# Designing a minibinder for an Alteromonas anti-sigma factor

The target is an Rsd/AlgQ family anti-sigma factor from Alteromonas, or possibly one domain of it. Its site is a helical surface that mixes hydrophobic and charged side chains, and the binder is a 64-residue miniprotein.

Target sequence: MLSTTEHKTSRGYEVSVVLNNWLNERQQLWVDYCSIAGLTANKSSESSPLPSNRQLASFCELMMDYVSAGHFEIFDILASEDPNGEALRESLYPQLLKTTDQALEFNDAYGGVEEIINPAMFERAVARLGETLAVRFELEDRIIQHLAERFMPIEVDSLS

Starting binder: MTRKEVLSYISGEQQALFEFLVESGNKKEYKKMARLLKRFGKRMGVPKEDVDRVLKEALEEIES

Computed backbone of the complex, before any changes:
Amino acid sequence: MLSTTEHKTSRGYEVSVVLNNWLNERQQLWVDYCSIAGLTANKSSESSPLPSNRQLASFCELMMDYVSAGHFEIFDILASEDPNGEALRESLYPQLLKTTDQALEFNDAYGGVEEIINPAMFERAVARLGETLAVRFELEDRIIQHLAERFMPIEVDSLS
Amino acid sequence: MTRKEVLSYISGEQQALFEFLVESGNKKEYKKMARLLKRFGKRMGVPKEDVDRVLKEALEEIES
């Protein structure tokens, strides 16, 4: 019987590298979000200081990187030569675009700020961003599931 | 490299969105997409000067 791995290795490997890098960025993005939101375990007993301008800039740069890779790399792969993937993207795209806009609005407000002028406004903006990221990750998980089913190496996910 | 050639690293649908933003003069949304295109172009190995040139020329079209 012919191995499906030989016919998938170049494209499936390329996709798995891209997907792995993207998911590593997501993990770091969430860690950085928790830091700027004051959600670290070591700070639960004291009020958290506001993040530094360096932390905000670093977080926003990572967020822009993550969003761009999703938008131009992952969603493109999703639709490429795959009518089911194209249909999935079309169904998710309005919500994905809305979360992109919300992420970019946060970046515009805080990505280059030297000092947080209104801490209460910042805290509300960070809380809203957390909700935005949760929605986005849920949409992205549907995409990840589809891509994993299409491109995953056979040796890891074969249960049959 | 032509604009079409430089932007070939994104899907045709994203290329159409790019052109729509330029043609409509939507400077705010264009600048958001342009920032994302720079970061993604770097990841895909497109020469920085080609991406920067295309994005600068398109912004000039919007501002003209």

Every structure and binding effect here is computed, not measured. Each trial mutates the best design so far and is compared with it.

## Around target F72

Binder L36, in helix 3, rests against target V67, S68 and F72. Does L36->H compromise recognition of the target? Yes, predicted recognition suffers, and leucine stays. The variant cannot be placed reliably on the target, perhaps because a polar ring is a poor substitute for leucine on this largely nonpolar patch.

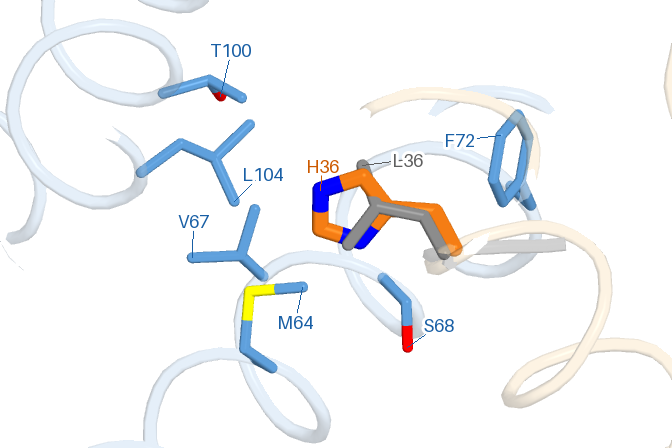
L36->H is overlaid on the earlier pose near target V67, S68 and F72, with the old side chain gray, the new one orange and target residues blue. Each close-up shows one of several predicted models, with close polar atoms joined by dashes; the text goes by what most predictions agree on, which may be fewer bonds.

Binder M33, also in helix 3, touches target F72. Suppose M33->Y is introduced: what happens to binding? Little change is predicted, so methionine remains. Tyrosine also meets F72, which suggests that there is room here for an aromatic ring.

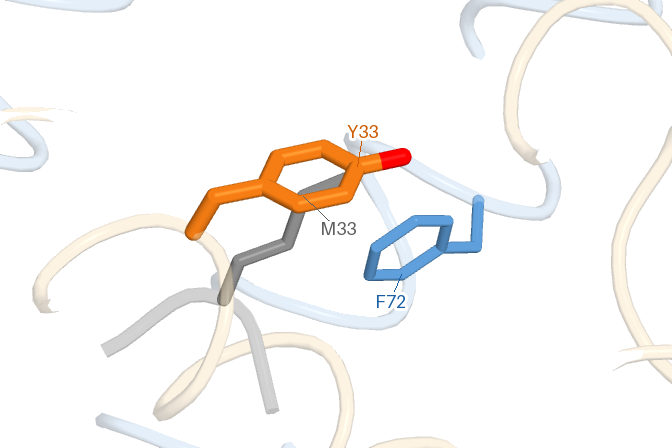
M33->Y is shown beside target F72.

In helix 2, binder Q14 lies against target F72 and hydrogen-bonds to target Y93. Does the Q14->N variant bind more tightly or more loosely? More tightly, by prediction, and the mutation is carried forward. Asparagine keeps the F72 contact but hydrogen-bonds to target D76 instead. The shorter amide may be better placed, with less flexibility to lose on binding.

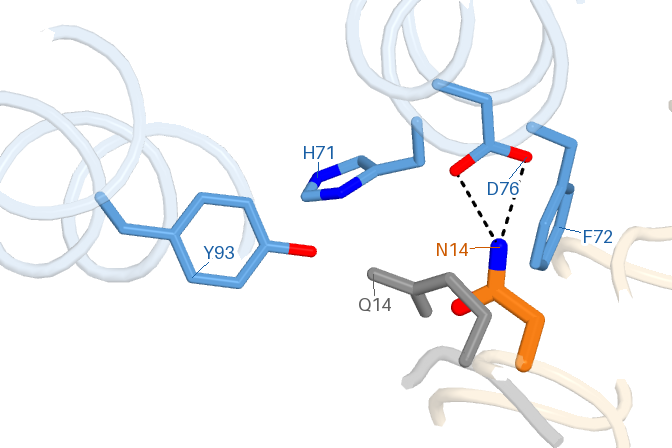
Q14->N is shown with target H71, F72, D76 and Y93.

## Helices 2 and 3 and the loop

Binder E13, in helix 2, forms a salt bridge with target R89 but sits near the like-charged target D76. In helix 3, binder L37 touches target F72, while binder R39 lies on target M64 and pairs with D65. What would you expect from E13->N, L37->S and R39->N together? Expect much weaker binding; none is kept. No dependable complex emerges. Losing hydrophobic cover on F72 is a plausible cause, but the three effects cannot be separated.

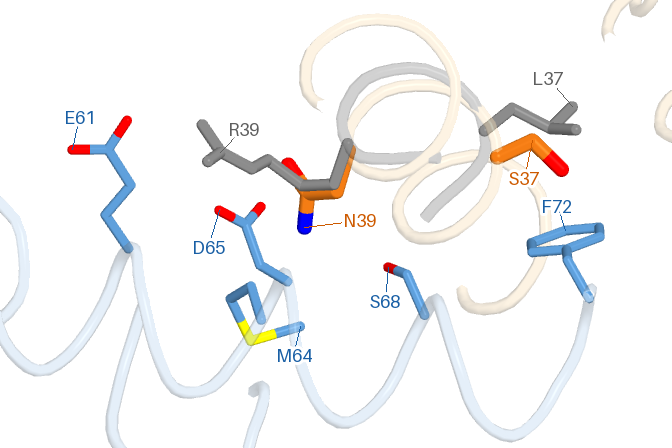
R39->N and L37->S appear with target M64, D65 and F72.

Binder F40, in helix 3, covers target S68, A69, F72 and E73. Does F40->M make the binder less sticky? Yes, far less in the prediction, so phenylalanine stays. The binding position becomes uncertain. Since methionine is also hydrophobic, the broad, flat shape of the ring probably matters.

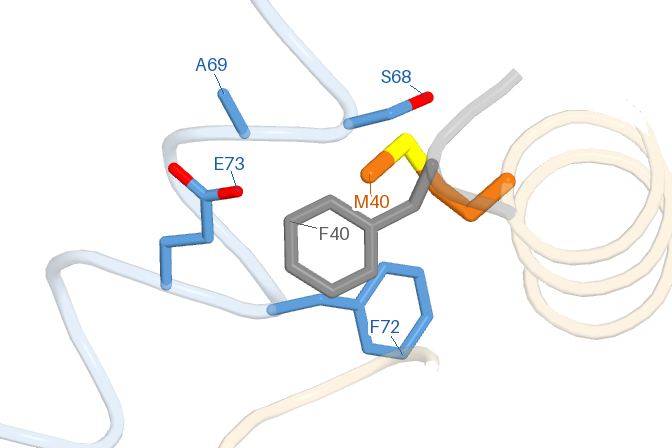
F40->M is shown against target S68, A69, F72 and E73.

Binder S11, in the loop before helix 2, hydrogen-bonds to target D76. In helix 3, binder M33 touches target F72, and binder R35 meets target L104 and forms a salt bridge with D108. Is combining S11->G, M33->F and R35->N enhancing, neutral or detrimental? Detrimental to predicted affinity, and the set is dropped. There is no trustworthy structure to inspect. Glycine removes a hydroxyl and may loosen the loop, though no single mutation can be blamed.

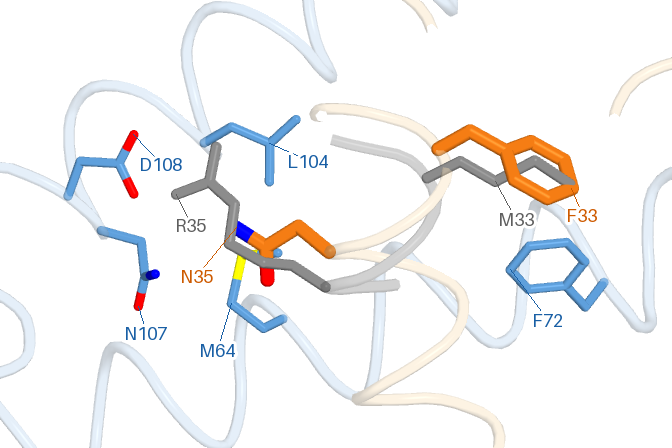
R35->N and M33->F appear with target F72, L104 and D108.

Binder I10, in the loop, shares target F72 with binder F40. Do I10->R and F40->R compromise recognition? Yes, the predicted loss is severe, and both are discarded. The binder finds no convincing placement. Despite the acidic target residues nearby, arginines probably cannot replace the nonpolar packing around F72.

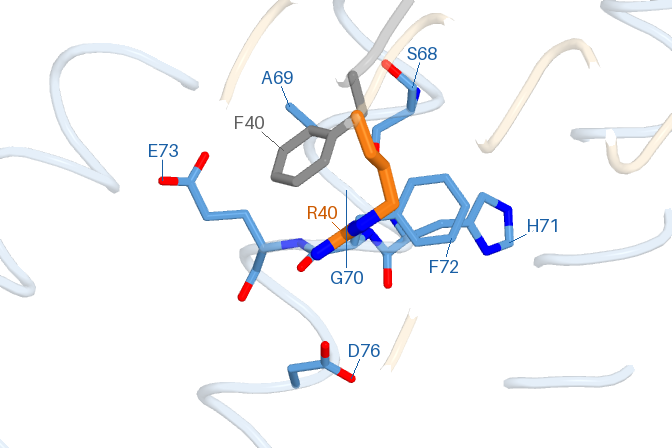
F40->R is overlaid on the earlier pose near target S68, A69, F72 and E73.

Suppose binder M33, which leans on target F72, undergoes M33->E. What happens to binding? It is predicted to weaken greatly, so methionine is retained. The modelled complex is unreliable, but the tolerance of tyrosine here suggests that the trouble is burying a negative charge against F72.

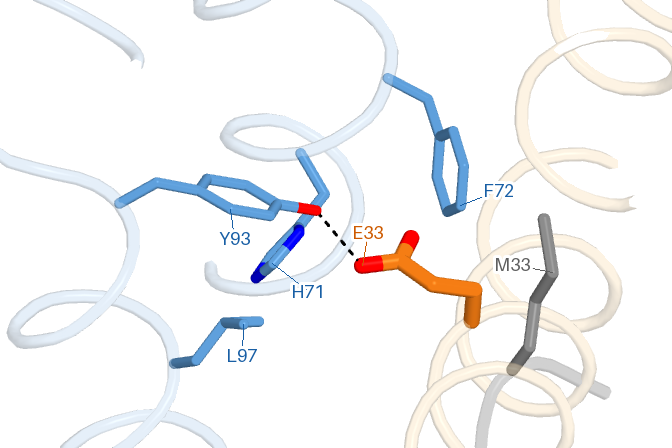
M33->E is shown with target H71, F72, Y93 and L97.

In the loop, binder I10 contacts target F72 and binder S11 bonds to target D76. With I10->W and S11->K, is binding tighter or looser? Much looser, as computed, and neither is adopted. No clear docking arrangement results. Tryptophan may be too bulky, and lysine may be unable to reproduce serine's short-range hydrogen bond.

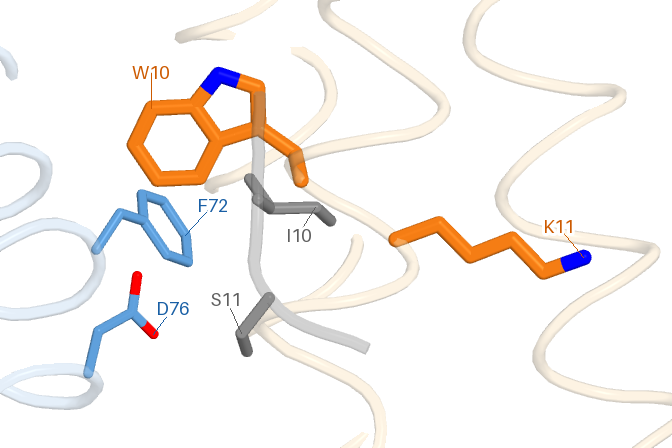
I10->W and S11->K appear beside target F72 and D76.

Binder L36 sits on target S68 and F72, and binder R39 on target M64 and D65. What would you expect from L36->E with R39->W? Expect far weaker binding; the pair is dropped. The contacts cannot be read with confidence. A charge at 36 probably disrupts nonpolar packing, in line with the histidine result, though the large tryptophan may contribute.

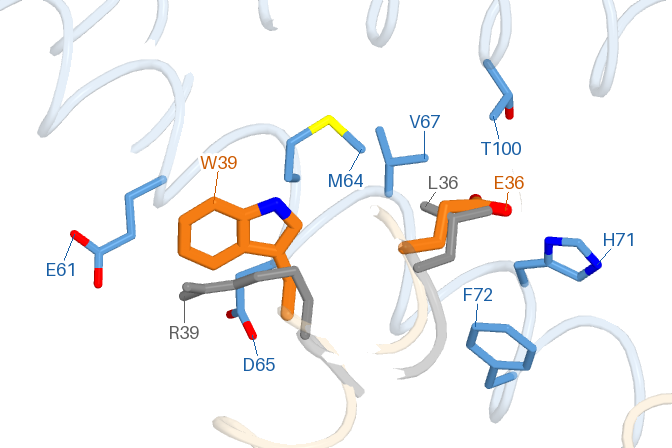
L36->E and R39->W appear with target M64, D65, V67 and F72.

Binder N14 contacts target F72 and D76, binder K28 in helix 3 has no lasting target contact, and binder R39 pairs with target D65. Do N14->Q, K28->E and R39->K make the binder less sticky? Yes, according to the prediction, so all are set aside. Q14 still touches target F72 but bonds to H71 rather than D76, E28 makes no steady contact, and K39 keeps only target M64. Binder E13 also comes near the like-charged target E86. Undoing the earlier gain at 14 probably explains part of the loss.

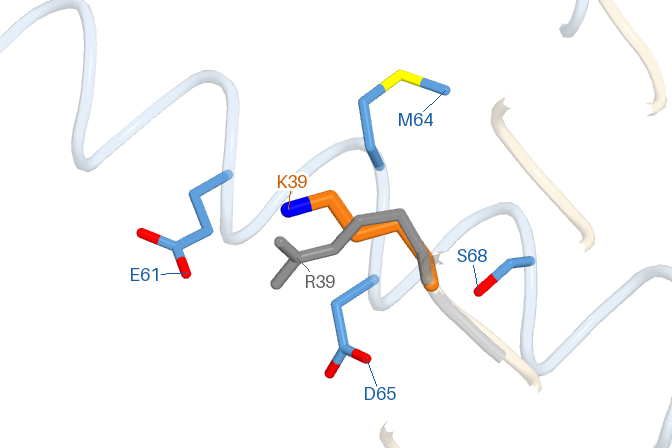
R39->K is shown with target E61, M64, D65 and S68.

Binder S11 hydrogen-bonds to target D76. Is S11->K alone enhancing, neutral or detrimental? Detrimental to computed affinity, and serine stays. Lysine finds no stable partner. Binder I10 and N14 leave target F72 as binder Y9 and E13 move onto it, and binder F40 loses target S68. The small serine therefore seems to help position the loop and its neighbours.

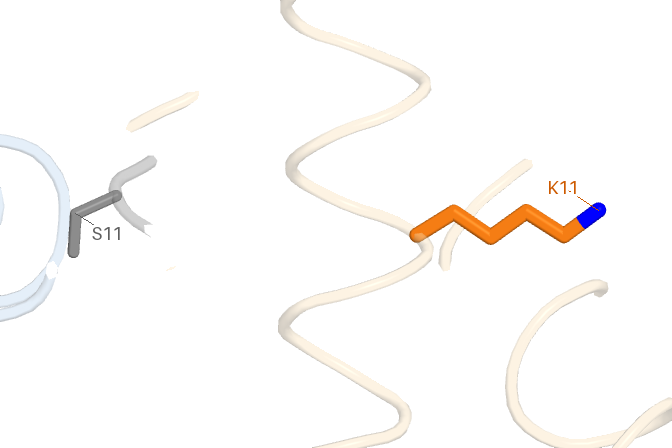
S11->K is shown with the earlier binder overlaid on the new pose.

## The acidic patch around target D65

Binder R39 lies along target M64 and D65, forming a salt bridge with the latter. Does R39->Q compromise recognition? No, predicted recognition improves, and Q39 joins N14 in the best design so far. Glutamine hydrogen-bonds to target E61 and fits against M64, D65 and S68. Binder K42 and R43 gain salt bridges to target E61 and D65 respectively, and binder L36 reaches target T100. A neutral residue here may let the neighbouring positive charges pair more effectively.

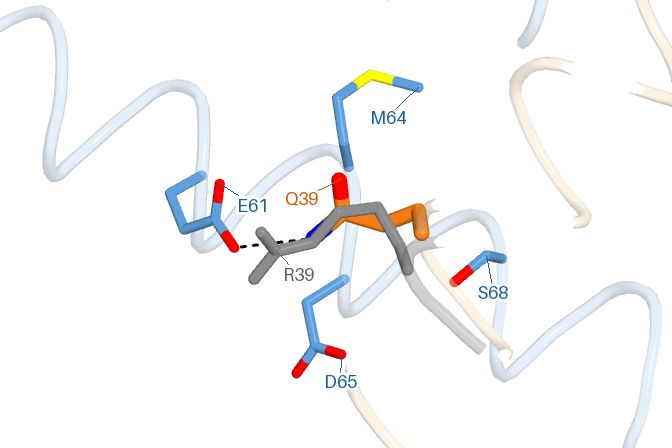
R39->Q is shown with target E61, M64, D65 and S68.

Binder R43, in helix 3, now forms salt bridges with target E25, D65 and E73 and touches A69. Suppose R43->N is introduced: what happens? Predicted binding weakens sharply, so arginine is kept. Asparagine only grazes target D65 and S68. Binder Q39 gains a hydrogen bond to target D65 but loses S68, and binder L36 loses target T100. The short, neutral side chain apparently lacks the reach and charge to serve this acidic cluster.

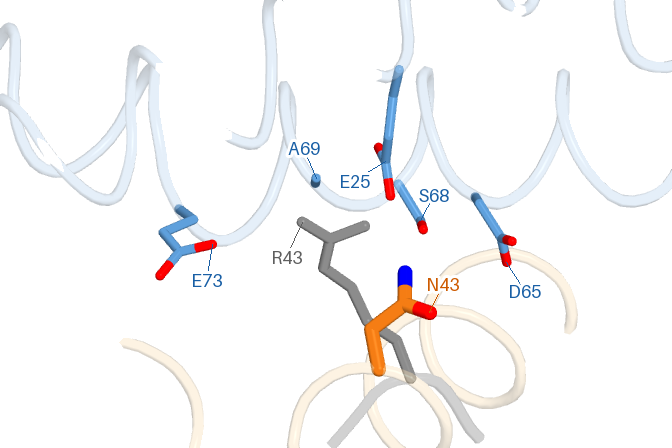
R43->N is shown among target E25, D65, S68, A69 and E73.

## The surface from target F72 to L104

Binder L17, in helix 2, has no persistent target contact, while binder M33 touches target F72. Does the variant with L17->E and M33->F bind more tightly or more loosely? More tightly in the prediction, and both are carried forward. F33 meets target F72, E17 has no steady partner, and binder L36 loses a contact with target H71. Ring-against-ring packing may help, but tyrosine at 33 brings no gain, and the contacts do not settle which mutation is responsible.

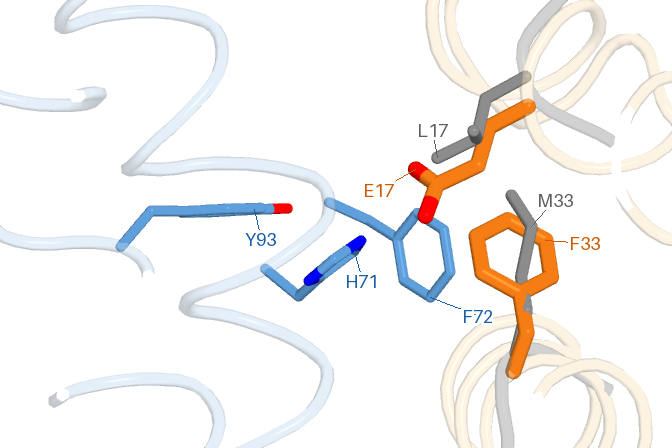
M33->F and L17->E appear with target H71, F72 and Y93.

Binder I10 touches target F72, and binder L36 spans target S68, F72 and T100. What would you expect from I10->Y with L36->E? Expect a large drop in binding; neither is kept. The binder docks differently, with Y10 on target E73 and E36 merely brushing target S68, G70 and F72. This again suggests that 36 needs a nonpolar side chain, although the change at 10 may share the blame.

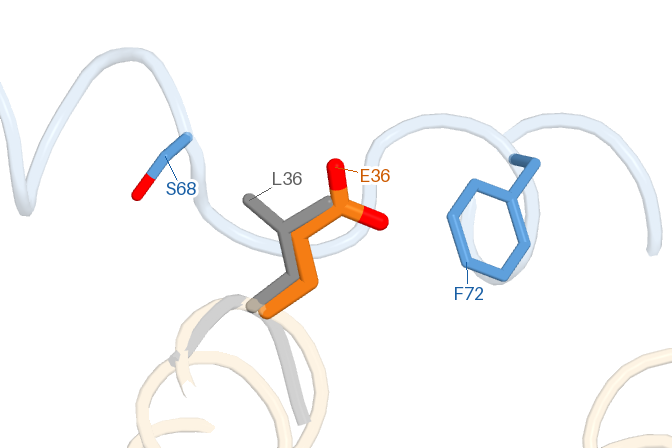
L36->E appears near target S68 and F72, with the earlier binder overlaid on the new pose.

Binder R35 touches target L104 and pairs with D108, binder L37 meets target F72, and binder F40 covers target S68, A69, F72 and E73. Do R35->M, L37->I and F40->Y make the binder less sticky? No, it is predicted to be stickier, and all three are kept. M35 holds L104 without the salt bridge, I37 stays on F72, and Y40 preserves the ring's contacts while adding a hydrogen bond to E73. Binder N14 and F33 also gain contact with target H71. The new hydroxyl is an appealing explanation, but no trial isolates it.

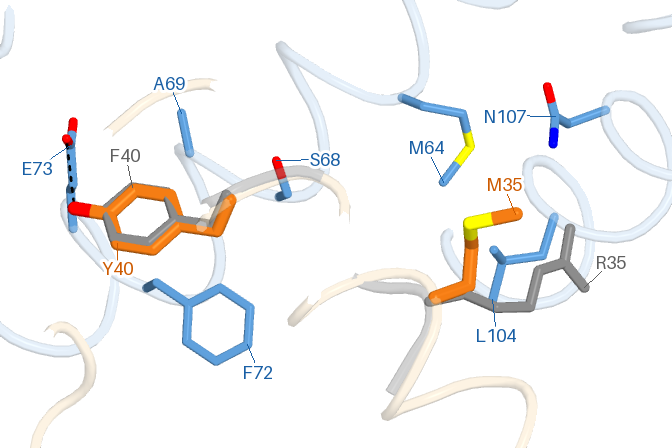
F40->Y and R35->M appear with target S68, A69, F72, E73 and L104.

## The whole interface

The best design overall carries Q14->N, L17->E, M33->F, R35->M, L37->I, R39->Q and F40->Y. It is predicted to bind far better than the start, and its interface is modelled with confidence.

Final binder: MTRKEVLSYISGENQAEFEFLVESGNKKEYKKFAMLIKQYGKRMGVPKEDVDRVLKEALEEIES

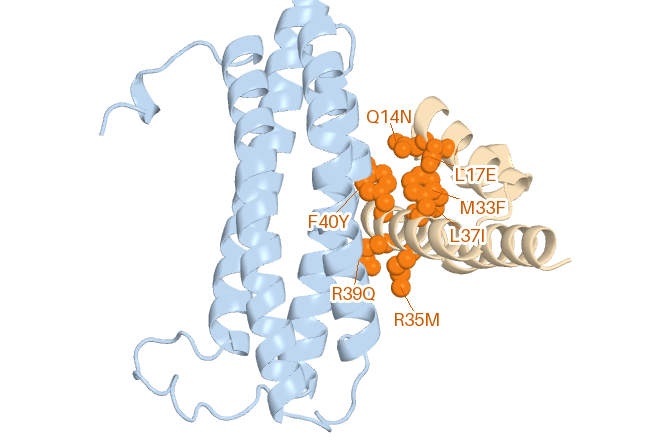
The final complex shows the target in pale blue and the binder in pale orange, with side chains that differ from the start as orange spheres.

The predictions favor a hydrophobic enclosure of target F72 by binder positions 10, 33, 36, 37 and 40. That means isoleucine at 10, methionine or an aromatic ring at 33, leucine at 36, leucine or isoleucine at 37, and phenylalanine or tyrosine at 40. Nearby, binder 35 can cover target L104 without carrying a charge.

Around this core, they favor short hydrogen-bonding side chains toward target D76, namely serine at binder 11 and asparagine at 14. The acidic patch is best served by neutral glutamine at binder 39, with binder K42 reaching target E61 and binder R43 reaching target E25, D65 and E73.

The changes to avoid, on these predictions, are putting charges into the enclosure of target F72, making binder 36 polar, removing the ring at 40, placing lysine at 11, and trading the arginine at 43 for a short, neutral side chain.